Client: How can a small binder grip a helical surface where greasy side chains lie among charged ones? Burying the first kind pays, while burying the second without a partner costs. The target is SH3-domain GRB2-like 3b from Pomacentridae, possibly a single domain.

Target: MLNTMSRIRGQGRATGYPQTEGMLGDCMLHYGQELGVASEFGGALAGVGEALQQVAQARDSLDVSVKRTFIDPMQELHNSELKDIRYQLKKVNGRRLDFDYKRRRRGKVPTEELRQAWDKFITSKELAERSMFTLLQNDMDQLGRLATLVAALLDFHRSAHRILQGLHGNMQASPAFHSCLLISLY

Starting minibinder: MTDEEFFELIKAFIRDLDSIFGSDSPLARQVKRAFIRRFNNIIAAGELVIAFLQMQSDDPESQELIRELRSEIEELREFIRWLESSS

Structure prediction before any mutation:
Amino acid sequence: MLNTMSRIRGQGRATGYPQTEGMLGDCMLHYGQELGVASEFGGALAGVGEALQQVAQARDSLDVSVKRTFIDPMQELHNSELKDIRYQLKKVNGRRLDFDYKRRRRGKVPTEELRQAWDKFITSKELAERSMFTLLQNDMDQLGRLATLVAALLDFHRSAHRILQGLHGNMQASPAFHSCLLISLY
Amino acid sequence: MTDEEFFELIKAFIRDLDSIFGSDSPLARQVKRAFIRRFNNIIAAGELVIAFLQMQSDDPESQELIRELRSEIEELREFIRWLESSS
Repeated sequence: MLNTMSRIRGQGRATGYPQTEGMLGDCMLHYGQELGVASEFGGALAGVGEALQQVAQARDSLDVSVKRTFIDPMQELHNSELKDIRYQLKKVNGRRLDFDYKRRRRGKVPTEELRQAWDKFITSKELAERSMFTLLQNDMDQLGRLATLVAALLDFHRSAHRILQGLHGNMQASPAFHSCLLISLY
Repeated sequence: MTDEEFFELIKAFIRDLDSIFGSDSPLARQVKRAFIRRFNNIIAAGELVIAFLQMQSDDPESQELIRELRSEIEELREFIRWLESSS
């Protein structure tokens, strides 16, 4: 799971496949320009195409932000937790094996040495259980990463809104748009 | 570390926990529950990433990543069921 998540590219498309907005934007720009400078529909089509290319760039920035601020930190948090748990378990198992060895040699090992081996084992067990419970119960870092994901989504939607609002305003100021709109409404 | 190595380390850890502490320890049960909760959070993050990839595009690389994520989510769900049955 986590290694597959880290393979997600945060720099946009690695294969050269554009996003939906990028594909539509490129298409609209290309055919808008092909209609020529005298075509008012061609000019408007090219303008919409350019705006969609800008939205695609904002979405690529969102992809980078999601990987950097959410995916990668979540992977590192889980890897660190399991590394600590592995060390605790190795210590407990080693002390259990030491106790078992001394128990099998009862009569050759002083009673106090056997008791000390048991106490070390039990102390390690209780510390490992408490440490693992504490490590696994804390959700605050995950909630913080979710909040940064939401902030990245908000930033994208603010950028896309600004781009499209500017485009719509430019189109409404165009004499050709006013004429086309009146024809379409009637 | 591969996802398979990671998954097997967790299984070995749980088996060692049951072998060393017994399944009746209150803290051992709480540790198992904490793992289940943590892995459900990872599954939810994986489903979120799948939705994110589907919204971006239908390119072959994204579709391959989605298939891999869905397979790994199912393996985690099977592992959670194993943890639930081991209490």

Consultant: Every structure and outcome here is a model's prediction, with nothing measured at the bench. Each variant modifies the best binder so far, the working design, and is compared with it.

Client: What do R38->Q and G46->L do in binder helix 2?

Consultant: The variant ranks worse and is dropped. Neither it nor the starting binder docks reliably, so contacts cannot explain why.

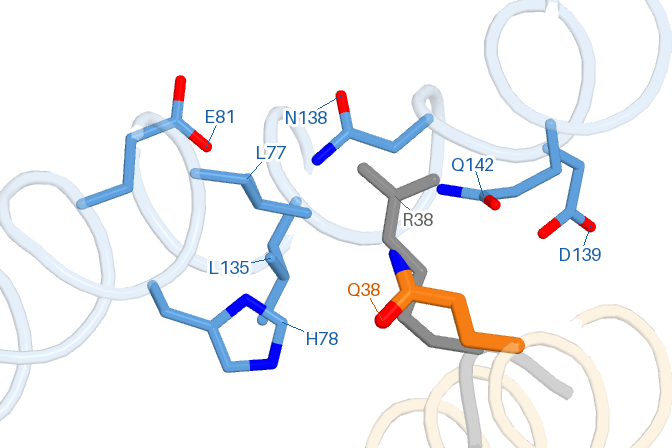
R38->Q near target E81 and D139, with the old side chain gray, the new orange and target residues blue. Each close-up shows one of several predicted models, with close polar atoms joined by dashes; some don't hold up in repeat predictions, and the text doesn't count them.

Client: And F21->W in helix 1 with F52->E in helix 2?

Consultant: They rank far better and become the working design. A definite pose emerges. W21 lies against target L89 and K125 and hydrogen-bonds to E129, which phenylalanine's ring cannot do. E52 forms a salt bridge with target R59, hydrogen-bonds to H157 and touches L153. Both plausibly supply missing polar partners, though neither earns the credit alone.

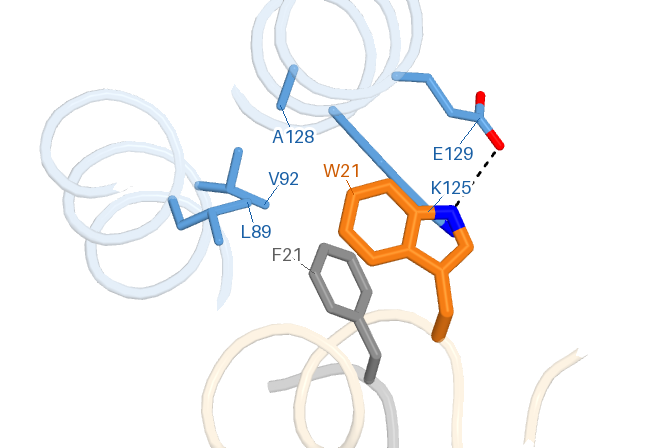
F21->W among target L89, K125 and E129.

Client: What about L48->V, with E72->L in helix 3?

Consultant: This underperforms in silico and is set aside. The shorter valine touches target L149 instead of L153. L72 keeps target M1 and reaches F70, but forfeits glutamate's hydrogen bond to T4, a possible cost.

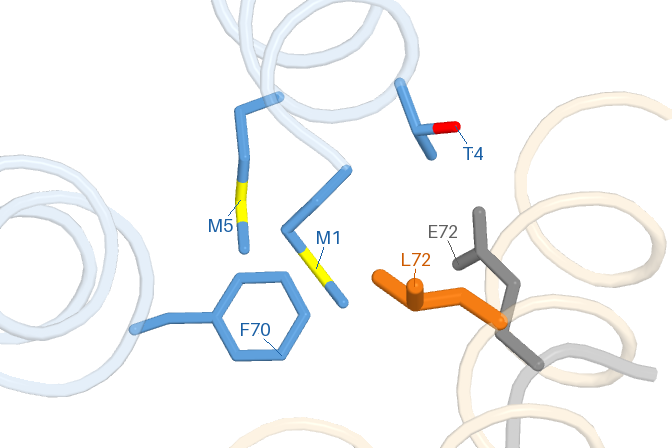
E72->L beside target M1, T4 and F70.

Client: F6->I with E52->A?

Consultant: They rank far worse, with no dependable pose. Alanine cannot reproduce E52's bonds to target R59 and H157, but the F6 ring against target H78 and L82 also goes, so either loss could matter.

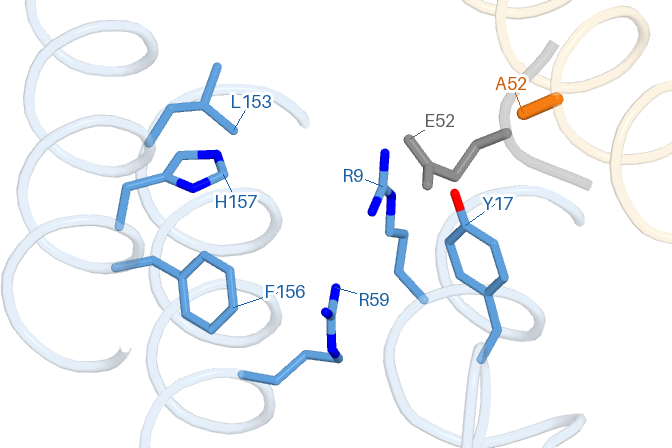
E52->A near target R59, L153 and H157.

Client: L17->V with E68->D?

Consultant: The ranking hardly moves, and the working design stays. Both shorter side chains keep a partner: V17 touches target M132, and D68 pairs with target R7, although it loses T4.

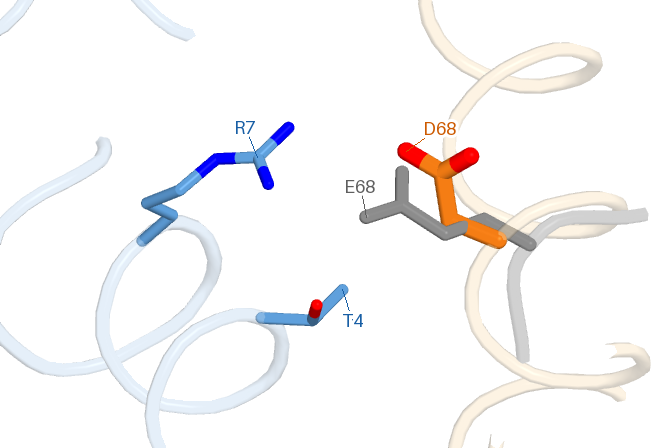
E68->D beside target T4 and R7.

Client: How do I20->F and R38->L fare?

Consultant: About level, so neither is kept. The pose shifts, with binder position 20 leaving target L89 and V92 for W118, F121 and I122. Position 38 trades target M74 and L77 for E81 and L135. Gains and losses may cancel.

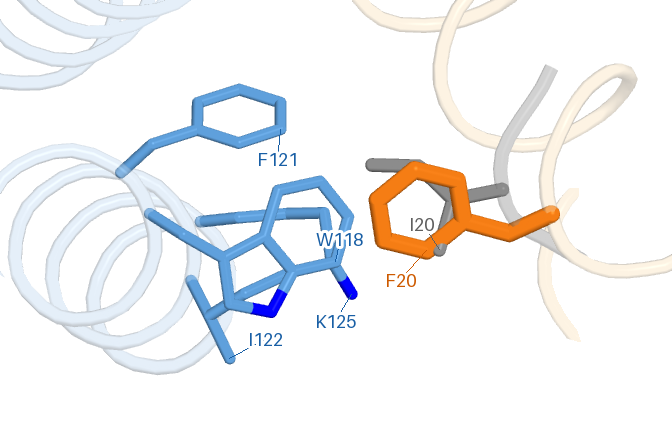
I20->F near target W118, F121 and I122, with the old binder laid onto the new pose.

Client: And I20->F with V49->F?

Consultant: This pair outperforms the working design in silico and is adopted. F20 now rests against target V92, N93, R96 and F121, with a backbone hydrogen bond to K125. In helix 2, V49 reaches only target I8, whereas F49 adds M5, R9 and V66. The larger rings probably fill space better, though their contributions are not isolated.

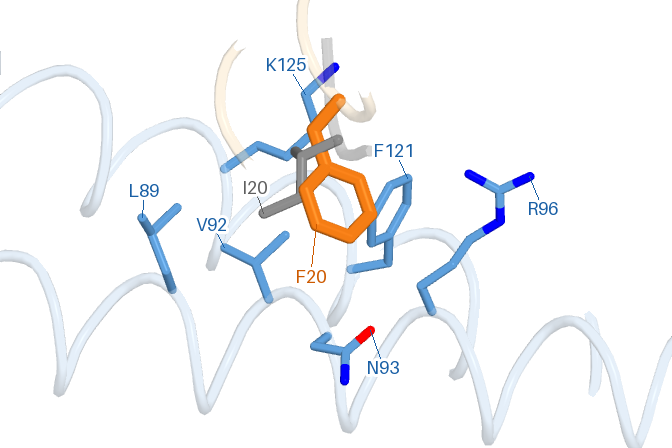
I20->F among target V92, N93, R96 and F121.

Client: W21->F with G46->M?

Consultant: They are predicted to destabilize the complex greatly, and the pose becomes uncertain. Phenylalanine lacks the ring NH that can bond to target E129. Methionine might also crowd the spot where G46 grazes target M5.

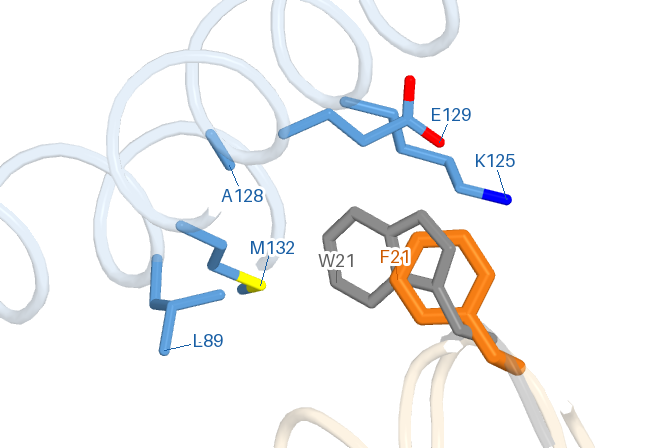
W21->F near target K125 and E129, with the variant laid onto the earlier design's pose.

Client: L27->I with L76->K?

Consultant: The variant ranks far worse. L27 nestles against target M132 and F133, while isoleucine only skims F133. K76 still meets target M1, but brings charge to a greasy contact. The pose shifts, and binder F6 and F13 lose contacts too.

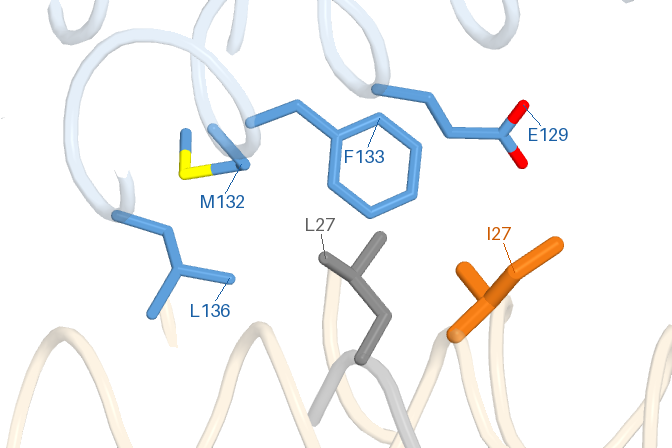
L27->I beside target M132 and F133.

Client: What happens with L17->M and F49->W?

Consultant: They underperform badly in silico. M17 retains target M132, but W49 keeps only target M5 and V66, losing I8 and R9. Binder F20 also loses its backbone hydrogen bond. Tryptophan may be too bulky here, though methionine could share the blame.

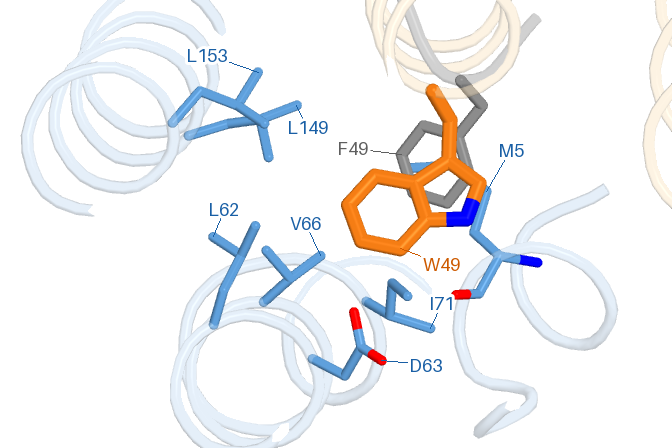
F49->W among target M5, V66 and I71.

Client: F20->Q with E72->Q?

Consultant: That ranks worse. Q72 preserves the contacts with target M1 and T4, and Q20 keeps most of the ring's partners, except target N93. Contacts explain little here; the lost aromatic surface or negative charge may matter.

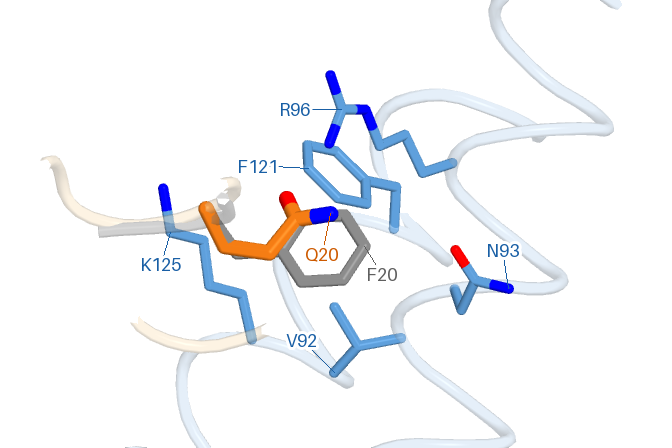
F20->Q near target V92, N93 and F121.

Client: D16->G with E68->A?

Consultant: A large destabilization is predicted. Binder position 16 lets go of target L89, and position 68 loses its salt bridge to target R7. The pose shifts, costing W21 some packing. Glycine may also loosen helix 1.

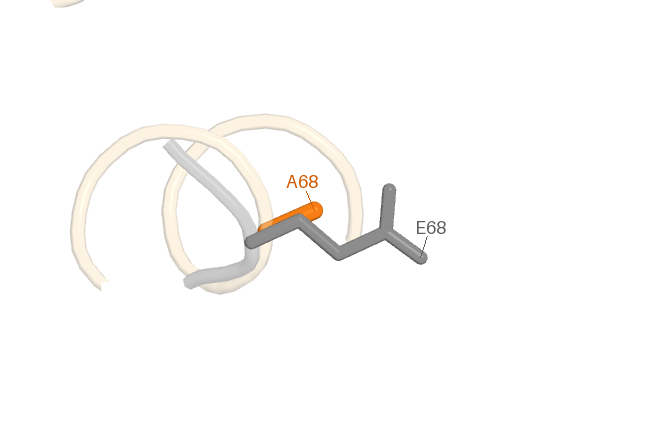
E68->A, with the old binder laid onto the new pose and no target residue close enough to draw.

Client: E61->Y and L69->W, both in helix 3?

Consultant: They rank far worse, so the working design again stands. E61 normally touches target Y17, and L69 sits against target T4 and I8. The variant cannot be placed reliably, so crowding by the rings is only a guess.

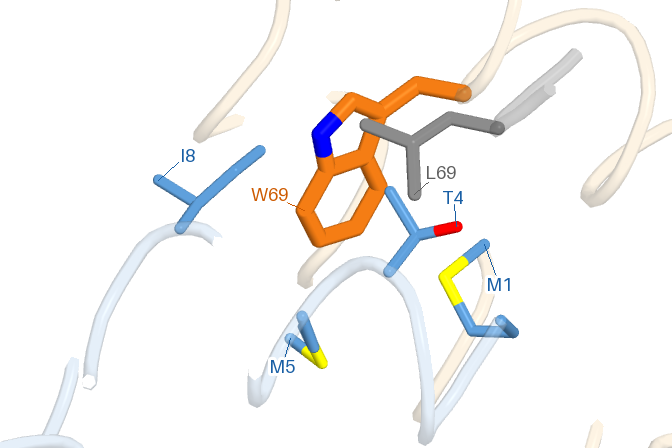
L69->W near target T4 and I8.

Client: D3->N and F13->I, both in helix 1?

Consultant: These are predicted to stabilize the complex and are carried forward. N3 loses aspartate's hydrogen bond to the backbone of target M1, and I13 keeps target I85 and L89 but releases M132. Elsewhere, binder V31 picks up M132, L9 meets target L82, and D16 forms a salt bridge with target R86. Perhaps the smaller residue at 13 lets its neighbours settle closer.

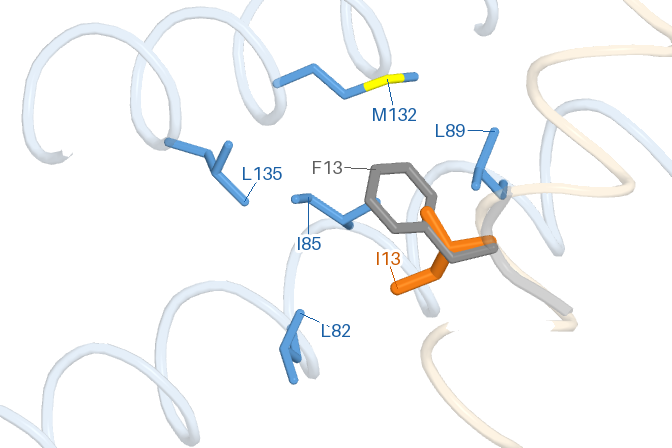
F13->I among target I85, L89 and M132.

Client: D59->S with E61->R?

Consultant: The ranking is essentially unchanged, and neither is adopted. Binder position 59, in a loop, has no lasting target contact either way. R61 reaches target Y17 without evident benefit.

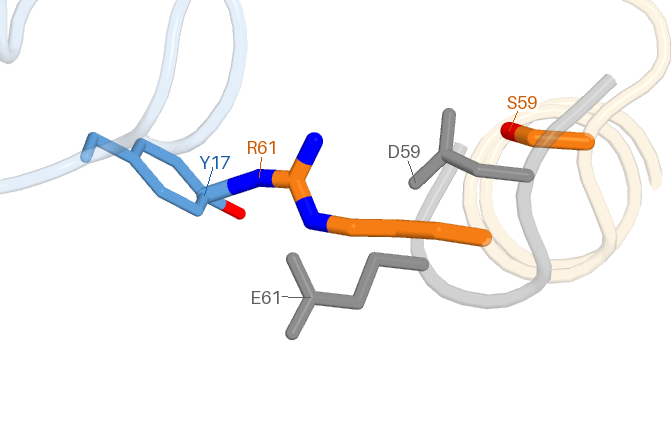
E61->R and D59->S, with target Y17.

Client: L9->Q with R38->Q?

Consultant: Roughly a tie, so both are left out. Q9 only brushes leucine's partners, target L82 and R86. Q38 gives up salt bridges to target E81 and D139, plus nearby packing, for a hydrogen bond to H78. Arginine's rich network therefore seems dispensable.

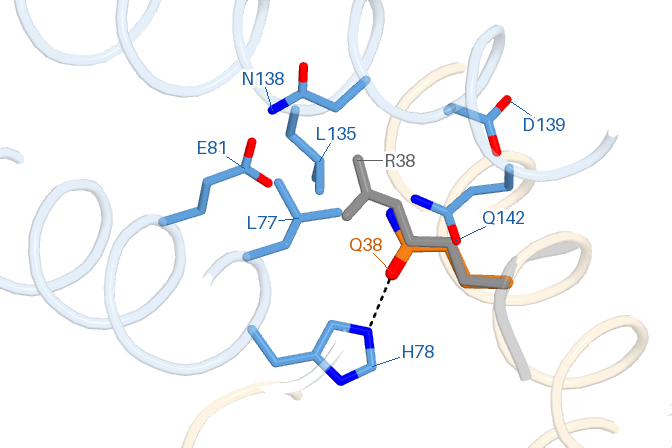
R38->Q near target H78, E81 and D139.

Client: R38->E with N41->L?

Consultant: This also ranks about the same and is not kept. With its charge reversed, E38 pairs with target R145 and hydrogen-bonds to Q142. L41 settles against target F70, M74, Q142 and L146, where asparagine makes only glancing contact. These gains may offset the lost arginine.

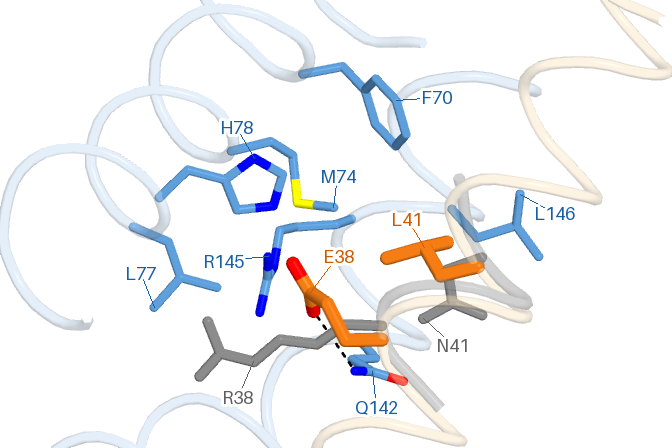
R38->E and N41->L among target F70, M74, Q142 and R145.

Client: Which design comes out best overall?

Consultant: The one carrying D3->N, F13->I, I20->F, F21->W, V49->F and F52->E. It ranks far better than the start and has a confidently predicted interface.

Final design: MTNEEFFELIKAIIRDLDSFWGSDSPLARQVKRAFIRRFNNIIAAGELFIAELQMQSDDPESQELIRELRSEIEELREFIRWLESSS

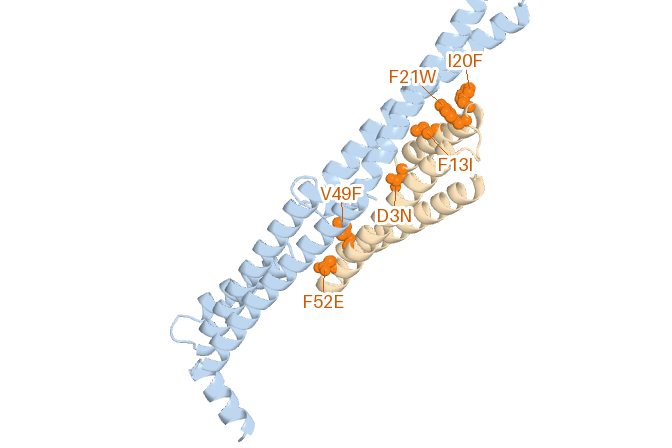
The final complex, with the target pale blue, the binder pale orange and side chains that differ from the start as orange spheres.

Client: So what does this target want from a binder?

Consultant: The predictions favor well-fitted hydrophobic groups alongside matched polar partners, although paired mutations leave individual roles inferred. The apparent anchors are binder W21, an aromatic hydrogen-bond donor for target E129, and binder E52, an acid facing target R59 and H157. Phenylalanines suit binder positions 20 and 49, and isoleucine suits 13. The predictions also favor keeping binder F6, D16, L27, L48 and L76, plus acids at 68 and 72 for target R7 and T4. Binder positions 38 and 59 look tolerant.

They disfavor stripping the polar groups from 21 or 52, and variants with glutamine at 20, glycine at 16, bulk at 46, or tryptophan at 49 or 69 all rank lower. A larger side chain appears to help only where the target has room for it.